A tryptophan sits on a helix of our target, a nucleotidyltransferase domain-containing protein from Flavobacteriales, with hydrophobic and acidic side chains around it. That is where we model an antibody Fv.

The target: MLKNLIAKDREGFKHLCETHEVASLHAFGSSVAGDFNESSDVDLIVDFKAKDPLRFGELMLALWDKLEGFFGRKVDLLTLRSVKNPVMLSEIDRTKLLVYDGSQAQVLV

The starting antibody: VH: EVQLQQSGAEVVRSGASVKLSCTASGFRVAKQFLHWVKQRPEKGLEWIGWIVLFVYKDYVPKFQGKATMTADTSSNTAYLQLSSLTSEDTAVYYCNAQRKRPNDYTDYWGQGTLVTVSA VL: DIVMTQSQKFMSTSVGDRVSITCKASQNIGDKLAWYQQKPGQSPKLMIYSASTRYTGVPDRFTGSGSGTDFTLTISNMQSEDLADYFCQQSHKSPLTFGAGTKLELK

Co-folded model of the target and the binder:
């Protein structure tokens, strides 16, 4: 379960999100499904507090590297604006789970 | 080795469109800041916009509707399409790839592509 | 948009001279300034980033200084291979903007 990976170092995960100005982080798809296992990729949707597109892109790339380090596996890190596939959008809407809330600096799983 | 290889010079008629390419070797175009820059001899360097694949793209307002940036990860190639060409579009166009990491800053430029717009 | 101003379009210099090229930003950009060198027929080459950090392979005779709005590129002991156009660029805020450039010419 994805929550178990976060629970191994909850304070490290919180710190990682804080230092990258994360506004929200959601898991979706197989990452929240009951069949998540050791070979599963981690699927995440991010938004940042930064409004400047250049800063947003810098934070995205830096966070992506750090999340792959934290989870020890491939992370598919997306933004909602980047998702164009309607099947993927439906999957995200059906399954998304907030895991970090930047307004309260709070890990939610 | 690491390089960005741009497509060859183009001579195109006014009103037409052109699509320029920029292919990376030695690194992936994903997870890079990809920039496009226009240069005319008397106007210096003008930033067109940037793209981070599957994340975001942003254009200078004067290039919105003129320029379209895309990329294809399977061919490791970035593209710039210029539409409704006029003589103002005659320039050298550069692609640039940047990655900023702690203790690791990279800045790669393509060789440039000359676009000449004829009447 | 942040306007980058290089007040000197041309500078005449000689081998061995100390040359200072200035760049002024229309608003505070902190240290988010780069200096590029460009020779005829070549793509731009990054010389200095973050106002004062030399890029890999750049000789130590190139020194960047300044912060906020006023920035300087200094070339000590000018060499003939340093004759080029020099551009400042800010990366503080989108859209990225360039100075108009300063061309170093031999006396």

Every structure and outcome here is a computed prediction, untested by experiment. Antibody residues carry H: or L: for heavy or light chain, numbered sequentially along each; target residues have no prefix. Each design mutates the best so far, which we call the reference.

We begin with H:p.Asp58Trp, in CDR-H2, where the aspartate rests against Pro53. Predicted binding holds steady. The tryptophan also rests on Pro53, and gains and losses nearby seem to cancel. We keep the starting reference.

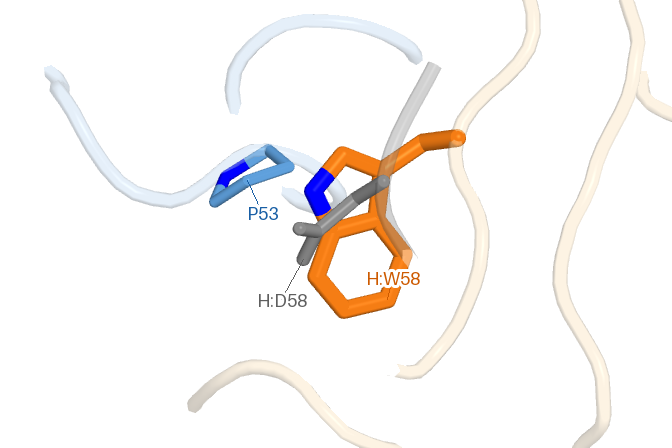
H:p.Asp58Trp beside Pro53, with the old side chain gray, the new one orange and target residues blue. These views use one predicted model apiece and draw its polar contacts as dashes; some don't hold up in repeat predictions, and the text doesn't count them.

Let's talk about H:p.Ala30Arg + L:p.Ser91Pro. The CDR-H1 alanine has no stable contact, and the CDR-L3 serine grazes Leu54. The pair is predicted to help binding and becomes the reference. The arginine lies against Trp64 and forms a salt bridge with Asp76, while the proline makes no lasting contact. Added reach and charge are a plausible explanation, though neither mutation is tested alone.

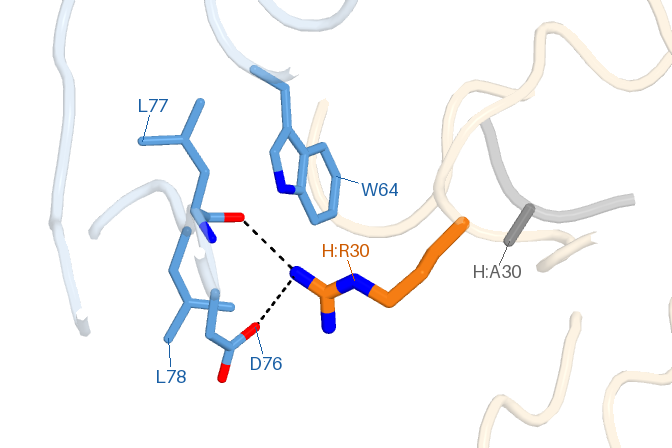
H:p.Ala30Arg with Trp64 and Asp76.

H:p.Phe33Tyr + H:p.Val52Ile alters a phenylalanine covering Leu54, Gly57, Glu58 and Leu61, and a valine touching Leu61. After these mutations, we expect a large loss in affinity. The antibody cannot be placed reliably; perhaps this patch has no room for an extra hydroxyl or methyl group.

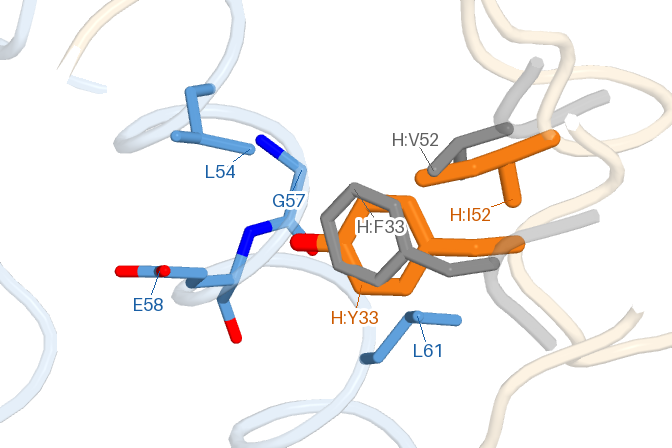
H:p.Phe33Tyr + H:p.Val52Ile with Leu54, Gly57, Glu58 and Leu61.

In H:p.Phe54His + H:p.Val55Gln, the original phenylalanine makes a backbone hydrogen bond to Thr79, and the valine packs against Phe56 and Met60. Against the reference, this is predicted to be a poorer binder. Its position is uncertain, but polar replacements may suit that hydrophobic surface badly.

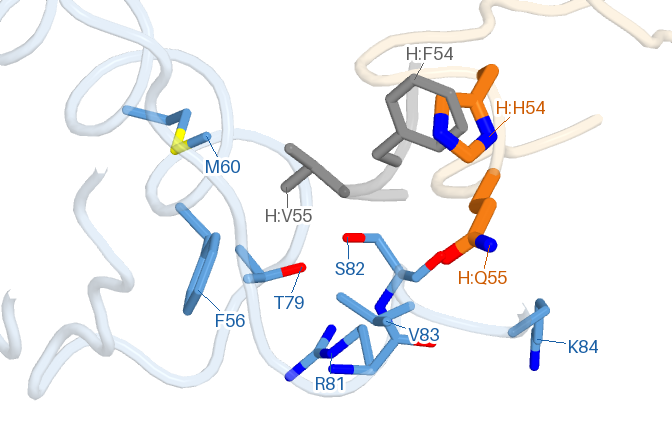
H:p.Phe54His + H:p.Val55Gln, overlaid on the earlier pose, near Phe56, Met60 and Thr79.

H:p.Val55Glu + L:p.Ser94Val changes the same valine, plus a serine that brushes Leu54. In their presence, modelled binding appears diminished. No dependable arrangement emerges, though a charge against Phe56 and Met60 would probably be costly.

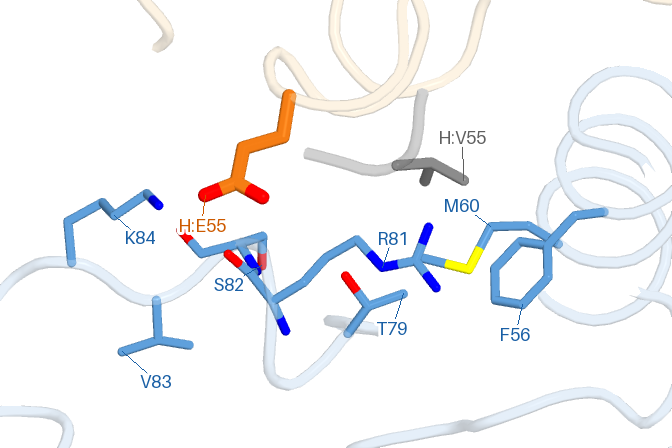
H:p.Val55Glu, overlaid on the earlier pose, near Phe56 and Met60.

Now L:p.Lys32Arg + L:p.Pro91Gln, where neither old residue holds a contact. Predicted binding improves, and both mutations carry forward. The arginine, in CDR-L1, forms a salt bridge with Glu58, while the glutamine skims Leu54. Arginine's longer reach may matter, although the glutamine could contribute.

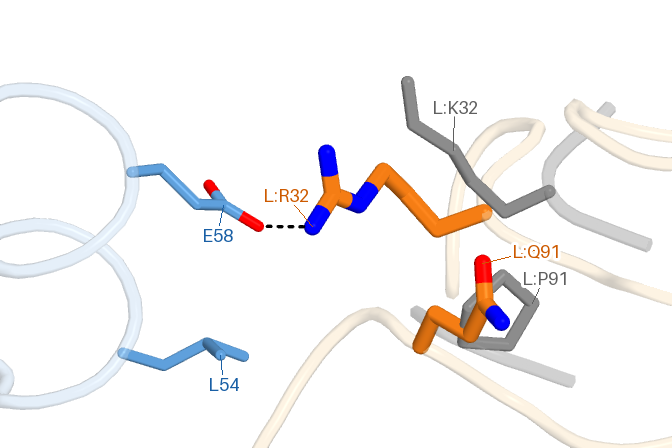
L:p.Lys32Arg + L:p.Pro91Gln with Leu54 and Glu58.

Let's turn to H:p.Arg28Lys + H:p.Phe33Val. The arginine has no steady partner; the phenylalanine spans the patch from Leu54 to Leu61. The pair is predicted to hurt binding badly. We get no trustworthy placement, and valine is probably too small to replace the ring.

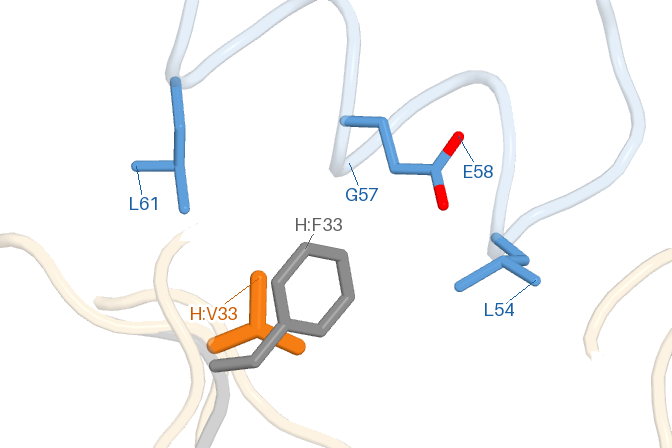
H:p.Phe33Val with Leu54, Gly57, Glu58 and Leu61.

H:p.Arg30His + H:p.Phe54Pro replaces the arginine on Trp64 and Asp76, and a phenylalanine that here touches Leu78 and Ser82, with backbone hydrogen bonds to Thr79 and Ser82. Afterward, computed affinity falls. Both new residues touch Trp64, but the salt bridge and those hydrogen bonds disappear, and H:Val55 leaves Phe56. Proline may be distorting the loop.

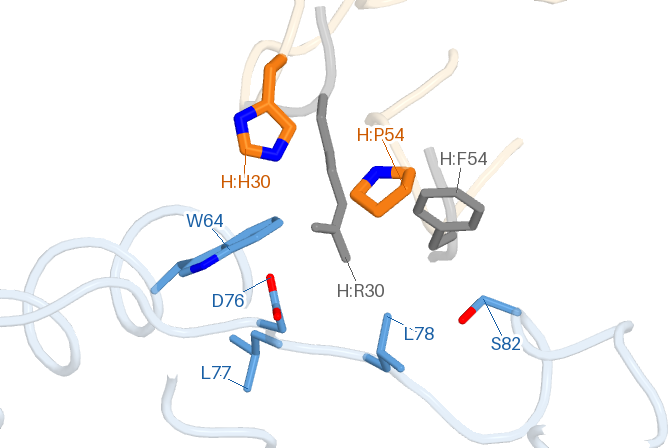
H:p.Arg30His + H:p.Phe54Pro with Trp64, Asp76, Leu78 and Ser82.

H:p.Arg30Lys + H:p.Arg99Val changes that arginine again, along with one in CDR-H3 that pairs with Asp65 and hydrogen-bonds to the Leu61 backbone. Against the reference, the prediction is a weaker binder. Lysine preserves the Trp64 and Asp76 contacts while valine holds nothing, so suspicion falls on the lost CDR-H3 interactions.

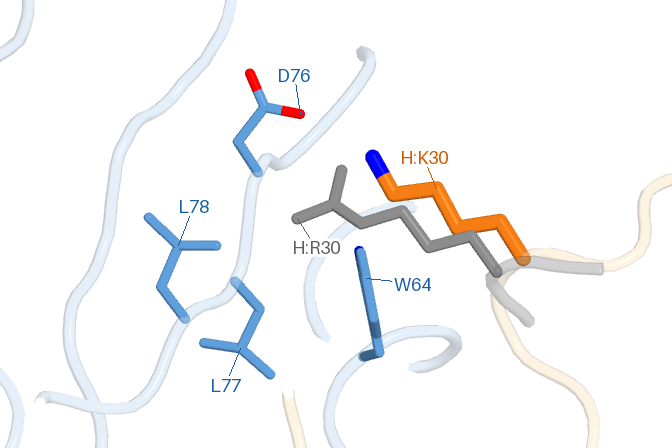
H:p.Arg30Lys with Trp64 and Asp76.

H:p.Arg30Lys + L:p.His92Tyr combines the same swap with one at a histidine grazing Leu54. With these present, predicted binding appears reduced. Tyrosine also just grazes Leu54, but now the lysine misses Asp76 and only brushes Leu61 and Trp64, while H:Val55 loses Phe56 and Met60. Lysine may be a less dependable anchor here.

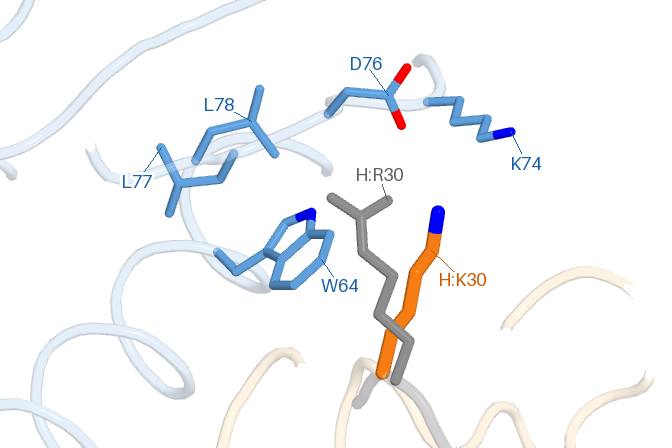
H:p.Arg30Lys with Trp64, Lys74 and Asp76.

Next is H:p.Lys31Arg + H:p.Tyr56Val. The lysine lies on Trp64 and pairs with Glu68; the tyrosine touches Pro53, Phe56 and Arg81, hydrogen-bonding to that arginine. Predicted binding improves, giving a new reference. H:Arg31 contacts Leu61 and Trp64 and bridges both Asp65 and Glu68. The valine keeps only Pro53, and H:Arg30 lets go of Asp76. Engaging two carboxylates may outweigh those losses, though we cannot separate the mutations.

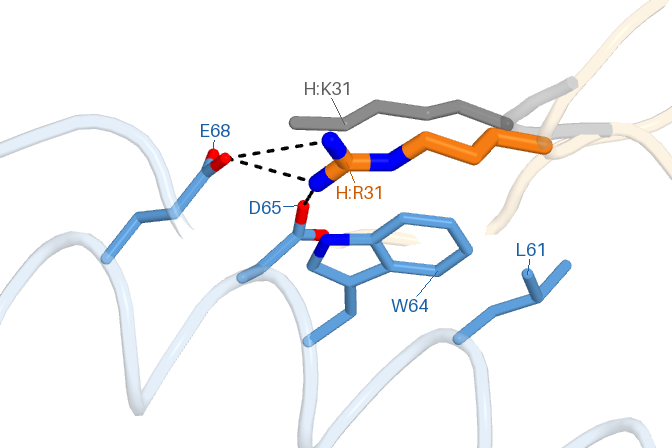
H:p.Lys31Arg with Leu61, Trp64, Asp65 and Glu68.

Let's consider H:p.Arg31Gln + H:p.Arg99Ile, at two arginines that share Asp65, the first also holding Glu68. This is predicted to hurt binding severely. The complex is too uncertain to read, but neutral side chains cannot form those salt bridges, which is a likely cause.

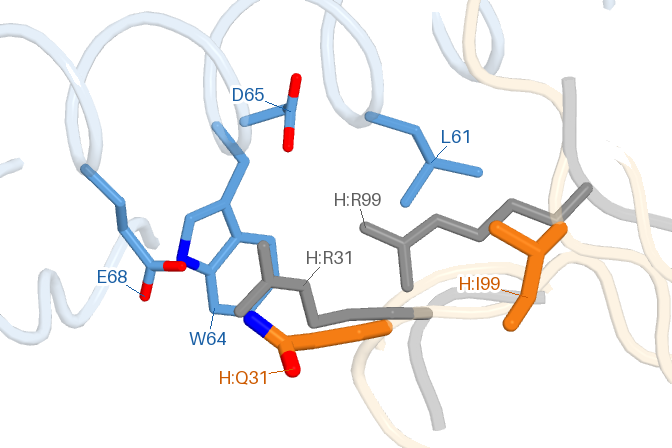
H:p.Arg31Gln + H:p.Arg99Ile with Leu61, Trp64, Asp65 and Glu68.

H:p.Val55Thr, alone, exchanges a methyl for a hydroxyl on the residue facing Phe56 and Met60. After it, we expect lower affinity. Threonine keeps both contacts and adds a backbone hydrogen bond to Thr79, so the contacts don't explain the drop. Burying a polar group may be the cost, consistent with the glutamine and glutamate designs.

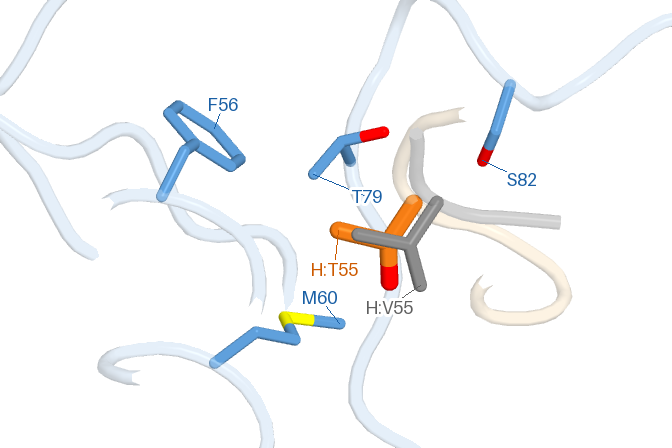
H:p.Val55Thr with Phe56, Met60 and Thr79.

H:p.Phe33Asn + H:p.Arg101His replaces the ring over Leu54 and Leu61 and a CDR-H3 arginine paired with Asp65. Against the reference, this is predicted to be a far poorer binder. Asparagine only skims Glu58 and Leu61; histidine touches Ala62 and Asp65, with a hydrogen bond replacing the salt bridge. Lost hydrophobic cover and lost charge may both count.

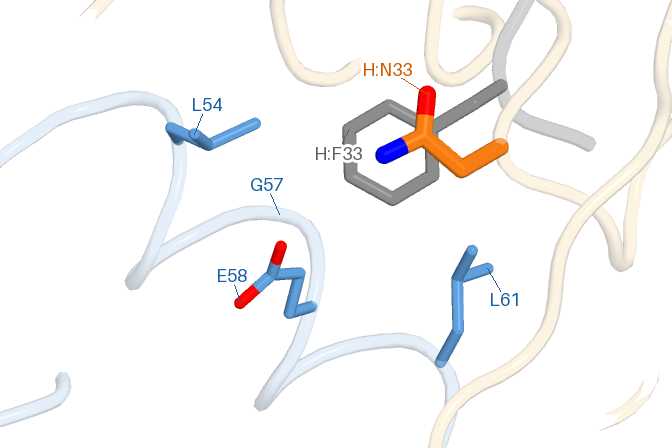
H:p.Phe33Asn with Leu54, Gly57, Glu58 and Leu61.

In H:p.Gln32Met + H:p.Phe54Ala, the old glutamine grazes Leu61, and the phenylalanine has a backbone hydrogen bond to Ser82. With this pair, modelled binding appears weakened. Methionine likewise grazes Leu61, alanine makes no stable contact, and H:Val55 slips off Phe56 and Met60. The phenylalanine may help position its loop.

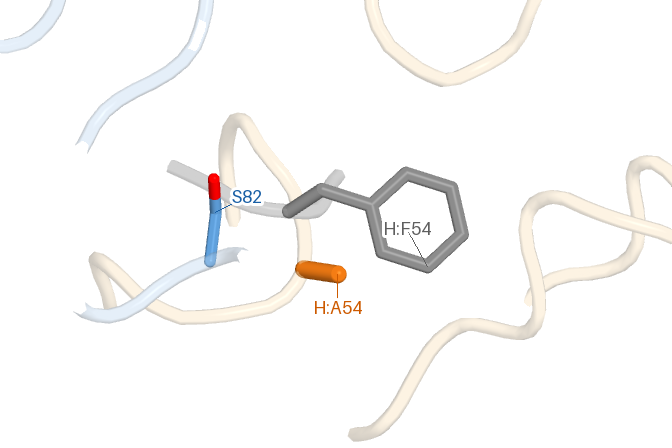
H:p.Phe54Ala near Ser82.

Now H:p.Arg31Phe + L:p.His92Glu, at the arginine bridging Asp65 and Glu68 and the histidine beside Leu54. Predicted binding deteriorates sharply, with no clear docking position. A ring might suit Trp64, but it cannot balance the acids, and the added glutamate may be unwelcome on this acidic face.

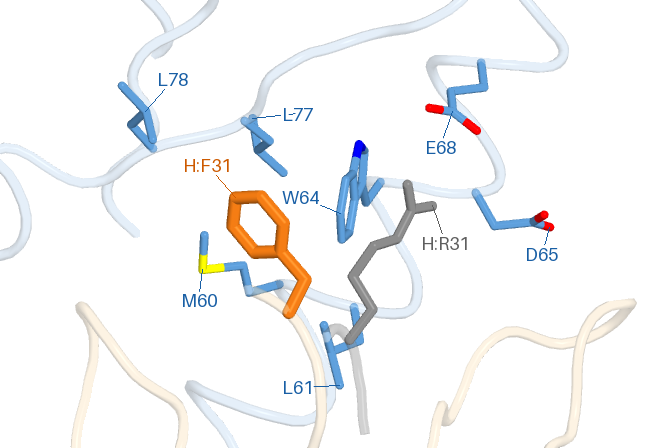
H:p.Arg31Phe with Leu61, Trp64, Asp65 and Glu68.

Let's look at H:p.Arg31Pro + L:p.Ser94Asn, changing that same arginine and the serine that brushes Leu54. The pair is predicted to hurt binding greatly, and the model settles on no reliable complex. Proline removes the charge and constrains the backbone; either could be responsible.

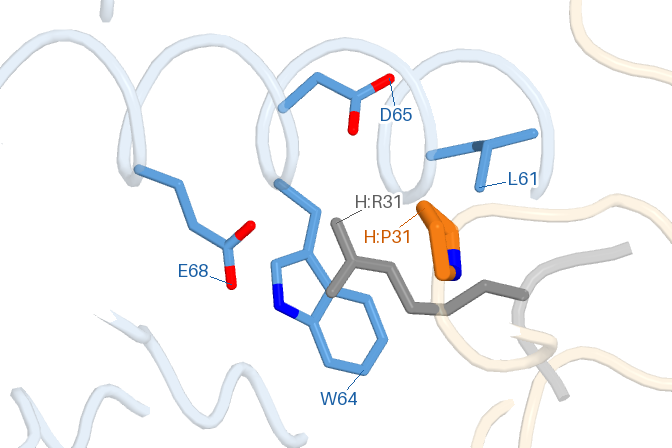
H:p.Arg31Pro with Trp64, Asp65 and Glu68.

H:p.Gln32Tyr, alone, replaces the glutamine at the edge of Leu61. After it, we expect a gain in affinity, and it becomes the reference. Tyrosine makes just as little contact, but H:Arg30 regains Asp76 and H:Lys100 pairs with Glu58, while H:Arg31 leaves Leu61 and H:Asp58 leaves Pro53. The benefit may be indirect, with the ring steadying neighboring loops.

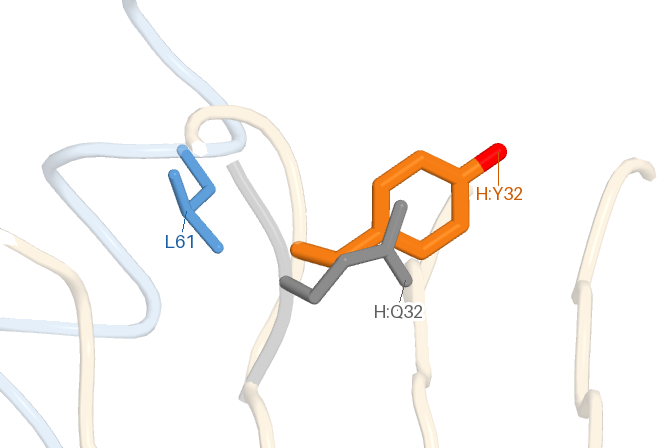
H:p.Gln32Tyr beside Leu61.

That design is the best overall, with a confidently modelled interface and predicted binding far better than the start. It carries H:p.Ala30Arg + H:p.Lys31Arg + H:p.Gln32Tyr + H:p.Tyr56Val + L:p.Lys32Arg + L:p.Ser91Gln.

Its sequence: VH: EVQLQQSGAEVVRSGASVKLSCTASGFRVRRYFLHWVKQRPEKGLEWIGWIVLFVVKDYVPKFQGKATMTADTSSNTAYLQLSSLTSEDTAVYYCNAQRKRPNDYTDYWGQGTLVTVSA VL: DIVMTQSQKFMSTSVGDRVSITCKASQNIGDRLAWYQQKPGQSPKLMIYSASTRYTGVPDRFTGSGSGTDFTLTISNMQSEDLADYFCQQQHKSPLTFGAGTKLELK

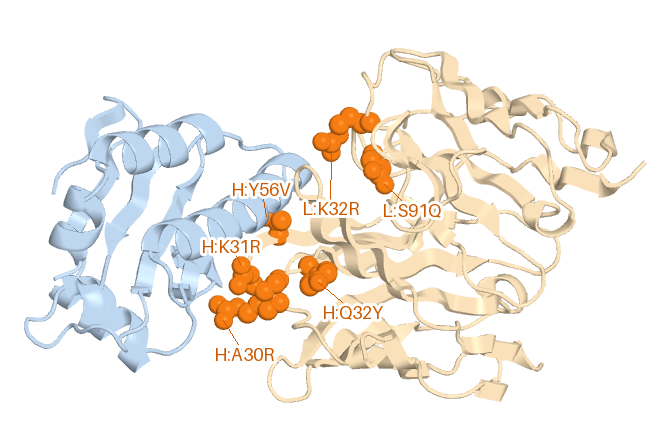
The whole final complex, with the target pale blue, the antibody pale orange and side chains that differ from the start as orange spheres.

So what does this target want? The predictions favor a hydrophobic center: H:Phe33 over Leu54, Gly57 and Leu61, supported by H:Trp50, H:Val52, H:Val56 and L:Leu96, with nonpolar H:Val55 against Phe56 and Met60. They also favor keeping H:Phe54 and placing tyrosine at H:32, both perhaps for loop shape.

Around that center, they favor long, positively charged side chains. H:Arg30 and H:Arg31 lie on Trp64 and reach Asp76, Asp65 and Glu68; H:Arg99 and H:Arg101 meet Asp65; H:Lys100 and L:Arg32 meet Glu58. With the caution that most mutations come in pairs, the predictions argue against replacing H:Phe33, even with tyrosine, putting a polar group at H:55, or removing the positive charges that face Asp65 and Glu68.